User: The target is a Crp/Fnr family transcriptional regulator from a Candidatus Saccharibacteria bacterium.

Target sequence: MTQQNVSKKIQNFYSKYGSKHYKKGDIIIHSDVDPAGVYLLIDGTVEQSDITPAGNRVTVNVYGPGAFFPMSWAINKTPNTYLFTATADVVLKCAHADEIIDFVFNNPDVMFDLLSRVYRGTDALLKRSVLTASGIAKHRVILELLIEAQRFGSPHYHGKTRINIRRHDLAARSGLARETISRELHKLEDAGMLELHKHNILLDTDALEQYLSKHT

Starting binder sequence: MSIGAYLLKQAEEILKGMQYIIERASDNGNKKVFELMLEIAKDVYENYSKDNPELRKLAKELIDVLEKKLS

A model of the two together, with the target as the first chain:
Amino acid sequence: MTQQNVSKKIQNFYSKYGSKHYKKGDIIIHSDVDPAGVYLLIDGTVEQSDITPAGNRVTVNVYGPGAFFPMSWAINKTPNTYLFTATADVVLKCAHADEIIDFVFNNPDVMFDLLSRVYRGTDALLKRSVLTASGIAKHRVILELLIEAQRFGSPHYHGKTRINIRRHDLAARSGLARETISRELHKLEDAGMLELHKHNILLDTDALEQYLSKHT
Amino acid sequence: MSIGAYLLKQAEEILKGMQYIIERASDNGNKKVFELMLEIAKDVYENYSKDNPELRKLAKELIDVLEKKLS
């Protein structure tokens, strides 16, 4: 079953629900509030975050078009604790939890696609947890660049990838000071692993992956 | 609580969701889903649960159930 067939099944299921629009910066689901249902992200990006006991905001996941959220709330039947914020202008559709669960359970190809997407997002979080424990700033920066490239990067010629992440976003996701981010980015540029431009970064993802693999 | 420990909360939620699915999904037509779940559970067990006994126990339980279903 192709990914296009799965995408068409999902679009057809959601076709009966109206579109909802949010502007960049809007809160879609407030912390500690259960949502009306499960959202399908049609266009834009959404950040799932939480507040640690120390008061720091931590990014848990970032969703792009085609993603469902919050699936853990719908499946596990646990109260929502996370904040979901539009990080671009967003178009969503919202399905009742019981209806989307029935749909997914009756369509193994959709369930497989959902699980694959959830696992890719969770794998990024798991890798962050290990690299945060190591304390090596360079490794944390490389990981965040690779995650951004994989999830939201635009292909550039000869295998390079363009990303648009800002330094303060890298800082928030890596747990590093902005000054540390700038220093490490310039070191990586000097090593030829990326090119810093005013509005984007061009990555040599093969070089970055090789470096991380050899040094972890 | 460390930031790393806080991020593992998502892994626990994924594994609990997998338990729910395994208990309710038909064995017919879900072999690929169960194979992916096994891959995930093994990855968490082997690579991410060393310092989290609750997560490690949950991952092990899933591996055992899934290996039985796929045998």

How does this 71-residue minibinder sit?

Expert: Its first helix runs from the target's Asp50 and Val58, past Leu125, toward Ile75 and Phe105. Its second lies along the target's Phe112, Leu115, Tyr119 and Leu126. All structures and binding effects here are computed, and only experiments could confirm them.

User: Would a first trial with E13K beat the starting design at binding?

Expert: Most likely, by prediction, so it becomes the working design. In the binder's first helix, Glu13 hydrogen-bonds to target Tyr82 and, through its backbone, Asn76. Lys13 only grazes them. Binder Ala11 and Ile21 gain packing while Ile14 and Tyr20 lose some, so the contacts don't clearly explain the gain.

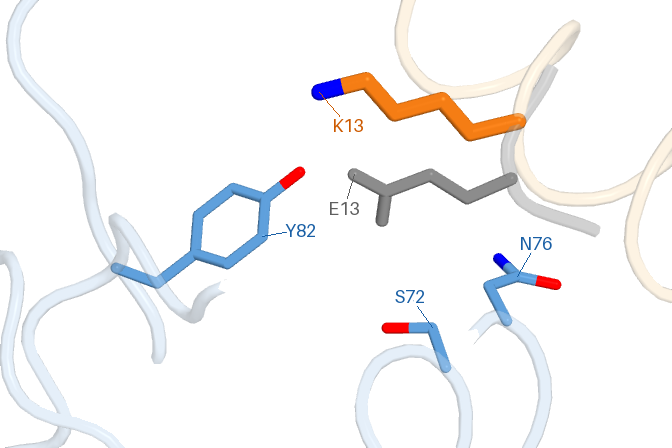
E13K near target Asn76 and Tyr82, with the old side chain gray, the new orange and target residues blue. Here and below, any dashes link polar atoms that lie close in one sampled model; the discussion ignores those that don't recur across predictions.

User: Does G4A make a stronger or weaker binder?

Expert: Stronger in the predictions, and it is carried forward. Binder Gly4 hardly reaches the target, whereas Ala4 packs against target Ser129, Thr132 and Ala133 and makes a backbone hydrogen bond to Ser129. The methyl probably fills a small gap and steadies the first helix.

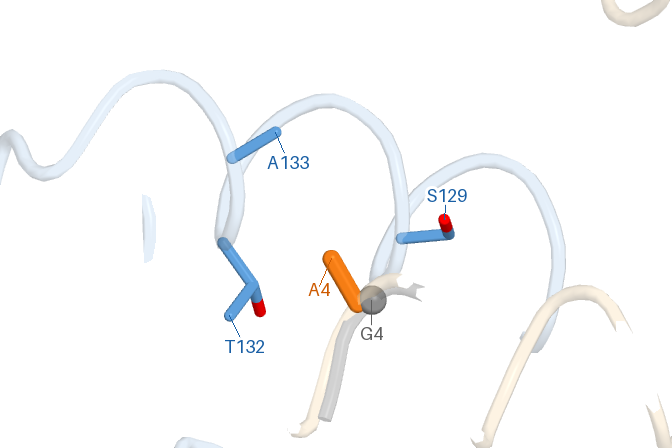
G4A beside target Ser129, Thr132 and Ala133.

User: Is complex formation favored or disfavored by L7A?

Expert: Strongly disfavored, as modelled. Binder Leu7 rests on target Arg128 and Ser129. The shorter alanine touches Leu125 and Leu126 instead, and binder Ala4 loses its hold on Ser129. Leucine's shape seems to seat this end of the helix.

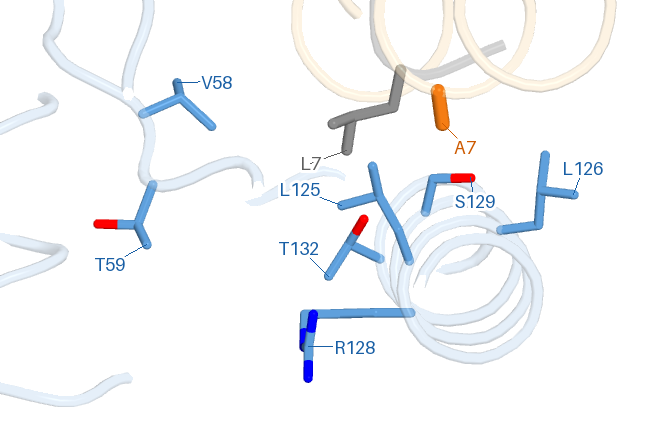
L7A among target Leu125, Leu126, Arg128 and Ser129.

User: Y20K with D43H: keep or toss?

Expert: Keep; predicted binding improves, and both join the working design. Binder Tyr20 leans on target Ile75, while Lys20 lies against Asn76 and hydrogen-bonds to its backbone. In the second helix, Asp43 hydrogen-bonds to target Tyr119 but sits near the like-charged Asp123. His43 packs on Tyr119 and hydrogen-bonds to Asp123. Relieving that repulsion plausibly helps, though neither swap can be credited alone.

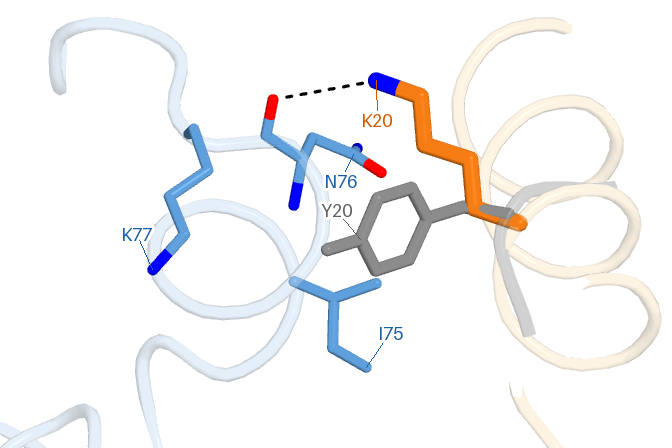
Y20K near target Ile75, Asn76 and Lys77.

User: Would a variant with L8N and K20E outdo the working design?

Expert: Probably not; they are predicted to be about even, so neither swap stays. Binder Leu8 skims target Leu126 and Ser129, and Asn8 adds a hydrogen bond to Ser129. Glu20 gives up the lysine's bond to target Asn76. These changes may cancel, or both may matter little.

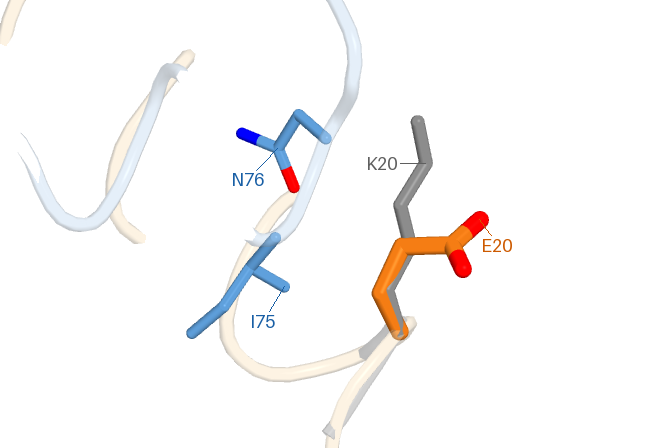
K20E near target Ile75 and Asn76.

User: Is the binder stronger or weaker with Y6Q and L36V?

Expert: Far weaker, by prediction. Binder Tyr6 hydrogen-bonds to target Asp50 and packs there and on Thr52 and Val58, while Leu36 covers target Phe112 and Leu115. The variant has no reliable placement, so its contacts are unknown. Both helices lose hydrophobic bulk, and either loss could be responsible.

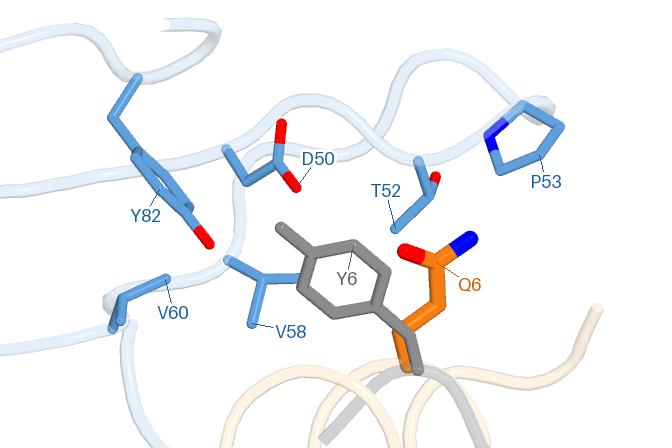
Y6Q with target Asp50, Thr52 and Val58.

User: Does I14Q favor or disfavor the complex?

Expert: Neither; computed binding is about unchanged, and Ile14 stays. In the working design this binder residue only brushes target Val118, Thr122 and Leu125. Gln14 packs on Thr122, so this loosely engaged spot appears to tolerate a polar side chain.

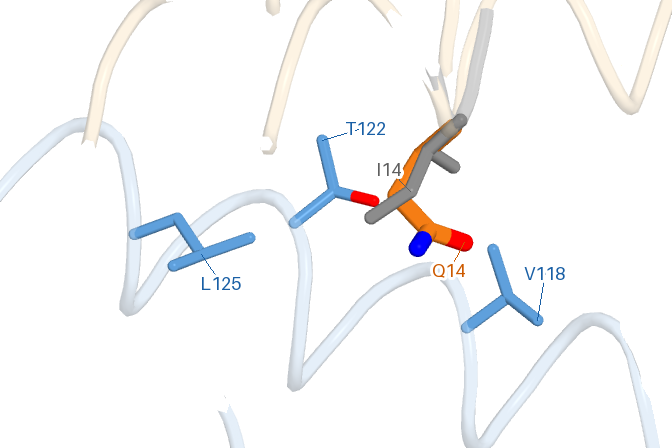
I14Q facing target Val118, Thr122 and Leu125.

User: Keep or toss Y6S?

Expert: Toss; predicted binding falls sharply. Binder Ser6 still hydrogen-bonds to target Asp50, but the ring's packing on Asp50, Thr52 and Val58 disappears. That suggests the hydrogen bond is insufficient without the broad aromatic surface.

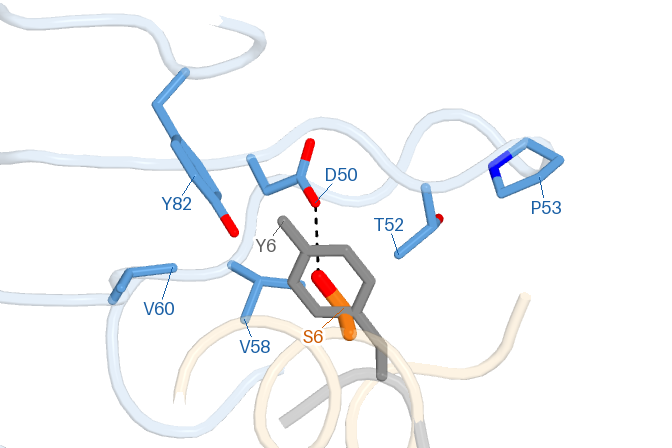
Y6S beside target Asp50, Thr52 and Val58.

User: If V33Y were built, would it bind better than the working design?

Expert: Probably not; it is expected to fall far short. Binder Val33, in the second helix, nestles against target Pro108, Met111 and Phe112. Tyrosine trades Met111 for Asp109, while binder Lys32 loses target Phe112 and Leu36 loses Leu115. The ring may be too bulky for this hydrophobic patch.

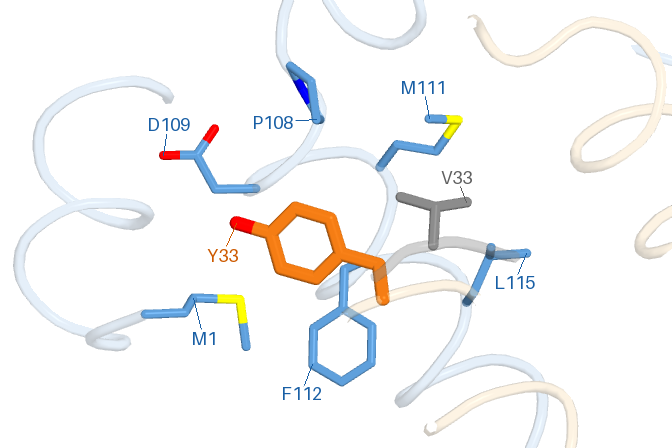
V33Y among target Pro108, Asp109, Met111 and Phe112.

User: Is L7I stronger or weaker?

Expert: Much weaker, as modelled. Binder Ile7 keeps leucine's contacts with target Arg128 and Ser129 but exchanges Val58 for Leu125, and binder Ala4 loses its hydrogen bond to Ser129. The two side chains are equal in size, so isoleucine's branching near the backbone probably spoils the fit.

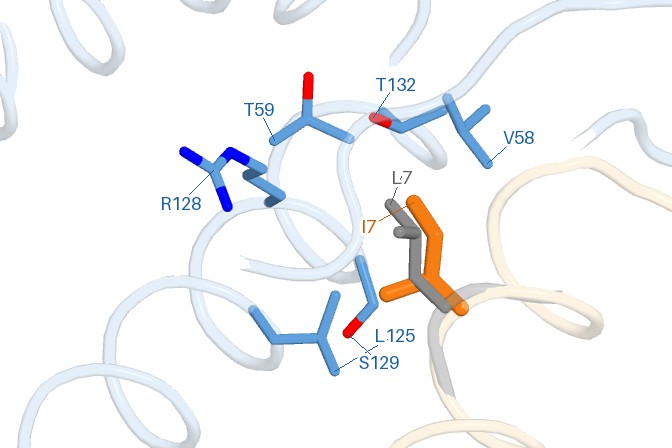
L7I among target Val58, Leu125, Arg128 and Ser129.

User: Do A11L and L36R together favor or disfavor the complex?

Expert: They heavily disfavor it in the predictions. Binder Ala11 touches target Leu126, and leucine also reaches Tyr119 and Thr122. Arg36 retains target Phe112, loses Leu115 and approaches the like-charged Arg120. The binder shifts, and its Ala4 loses the bond to target Ser129. Crowding, repulsion or both could be the cause.

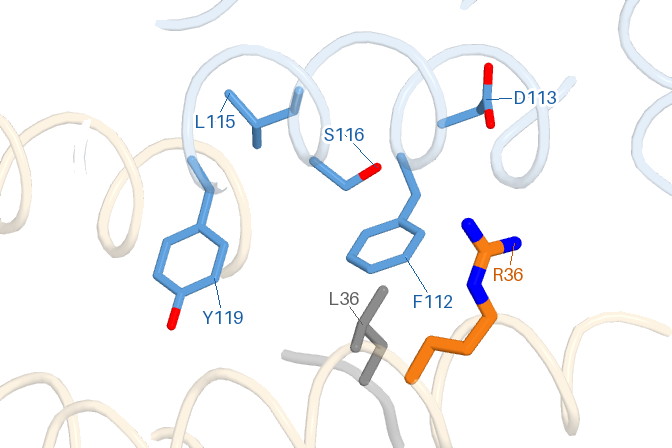
L36R near target Phe112, Leu115 and Tyr119.

User: Y6A with Q10R: keep or toss?

Expert: Toss; computed binding is far worse. Binder Ala6 loses the bond to target Asp50 and scarcely meets Thr52 or Val58. Arg10 preserves Gln10's packing on target Val60, Tyr82 and Leu125, but hydrogen-bonds to Ser72 instead of Tyr82. Losing the ring fits the Y6S result, though arginine's own effect is unresolved.

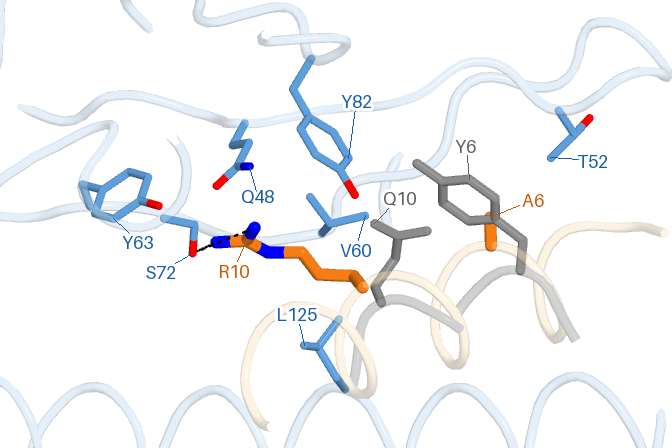
Q10R and Y6A near target Thr52, Val60, Ser72 and Tyr82.

User: Would K32R beat the working design?

Expert: Probably not; the predictions put them about level, and Lys32 stays. Either binder side chain lies against target Phe112. Both are long and positively charged, which likely makes them interchangeable here.

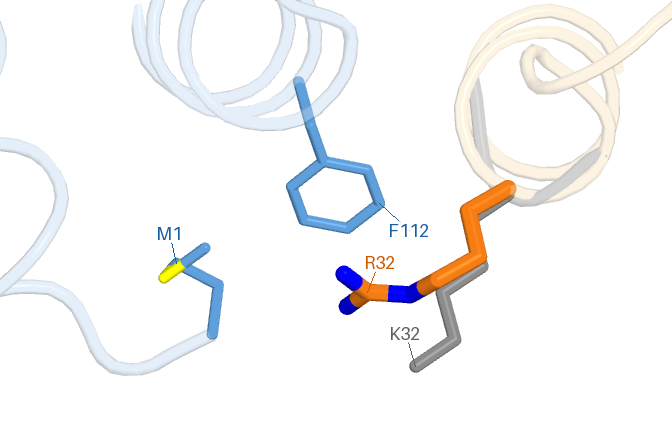
K32R beside target Phe112.

User: Does E39S strengthen or weaken the binder?

Expert: Neither; it is predicted to be about on par, so Glu39 remains. That second-helix glutamate packs against target Tyr119, which serine hardly reaches. The contact apparently contributes little.

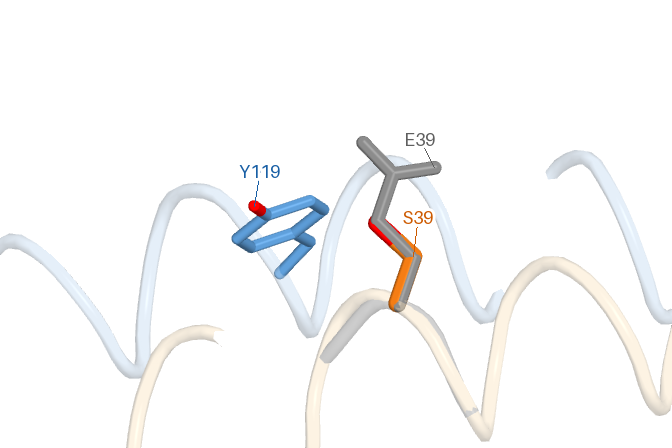
E39S beside target Tyr119.

User: Is the complex favored or disfavored by L7N?

Expert: Strongly disfavored, by prediction. Binder Asn7 hydrogen-bonds to target Ser129 and the backbone of Leu125, but loses leucine's packing on Val58, Arg128 and Ser129. Binder Ala4 also slips off target Thr132 and Ala133. Polar bonds seem a poor substitute for a well-shaped hydrophobic side chain.

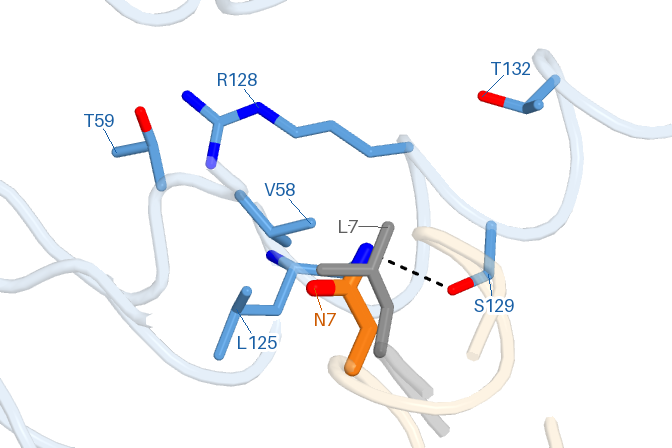
L7N among target Val58, Leu125, Arg128 and Ser129.

User: Keep or toss A11Y?

Expert: Toss; modelled binding worsens. Binder Tyr11 extends beyond alanine's contact with target Leu126 to Tyr119, Thr122 and Asp123, hydrogen-bonding to the last. Yet binder Ile3 loses target Asn56 and Thr132, and Ala4 loses Thr132. As may happen with leucine here, the bulk seems to pry the helix's start away.

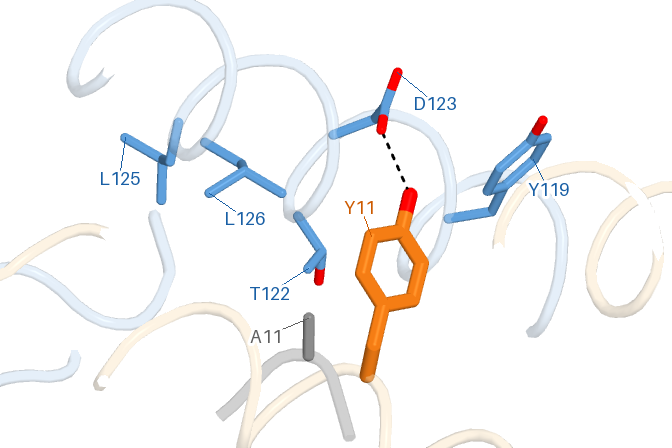
A11Y among target Tyr119, Thr122, Asp123 and Leu126.

User: Would an L15R variant outperform the working design?

Expert: Probably not; it is predicted to be far worse. Binder Leu15 only grazes target Thr122, and the arginine variant cannot be placed with confidence. The contacts don't explain this, though leucine might support the binder's own fold.

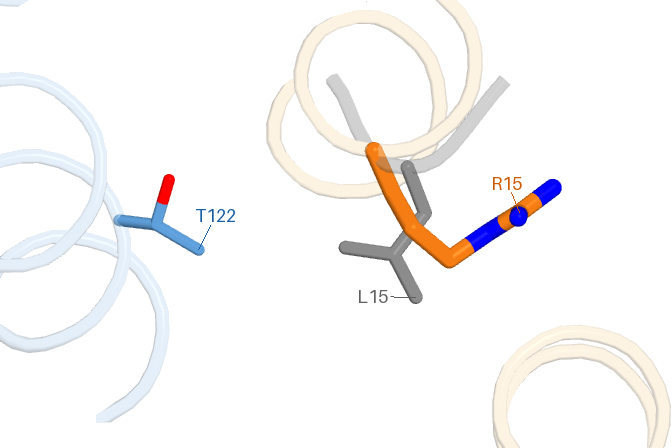
L15R near target Thr122.

User: Which design comes out best overall?

Expert: The one carrying E13K, G4A, Y20K and D43H. It is predicted to bind far better than the start, with a confidently modelled interface.

Final sequence: MSIAAYLLKQAEKILKGMQKIIERASDNGNKKVFELMLEIAKHVYENYSKDNPELRKLAKELIDVLEKKLS

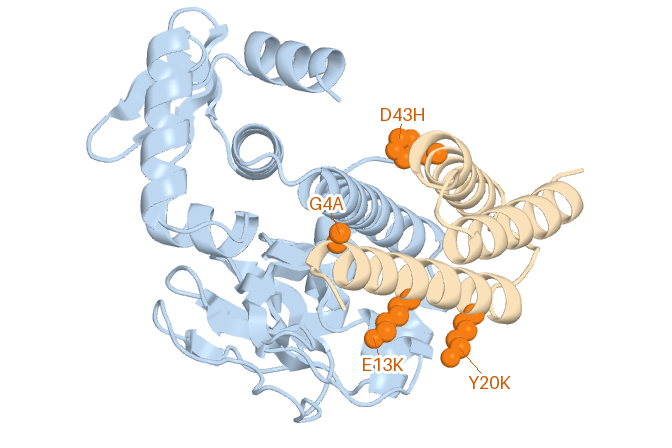
The final complex, with the target pale blue, the binder pale orange and side chains that differ from the start as orange spheres.

User: What does this target want from a binder?

Expert: The predictions favor a closely fitted first helix: Ala4 against target Ser129, Thr132 and Ala133, the Tyr6 ring over Asp50, Thr52 and Val58, and leucine specifically at binder position 7, against Val58, Arg128 and Ser129. They prefer a small Ala11 by target Leu126, and lysine over glutamate at binder position 13, for unclear reasons.

On the second helix, they favor a compact Val33 and probably a hydrophobic Leu36 on the target's patch around Phe112. Binder His43 by target Asp123 and Lys20 by Asn76 are favored as a pair. Binder positions 14, 32 and 39 tolerate the swaps tried.

They argue against shrinking Tyr6, reshaping Leu7, adding bulk at 11 or 33 and putting arginine at 15, and more tentatively against placing like charges near the target's Arg120 or Asp123. Extra hydrogen bonds are not predicted to make up for disturbed packing.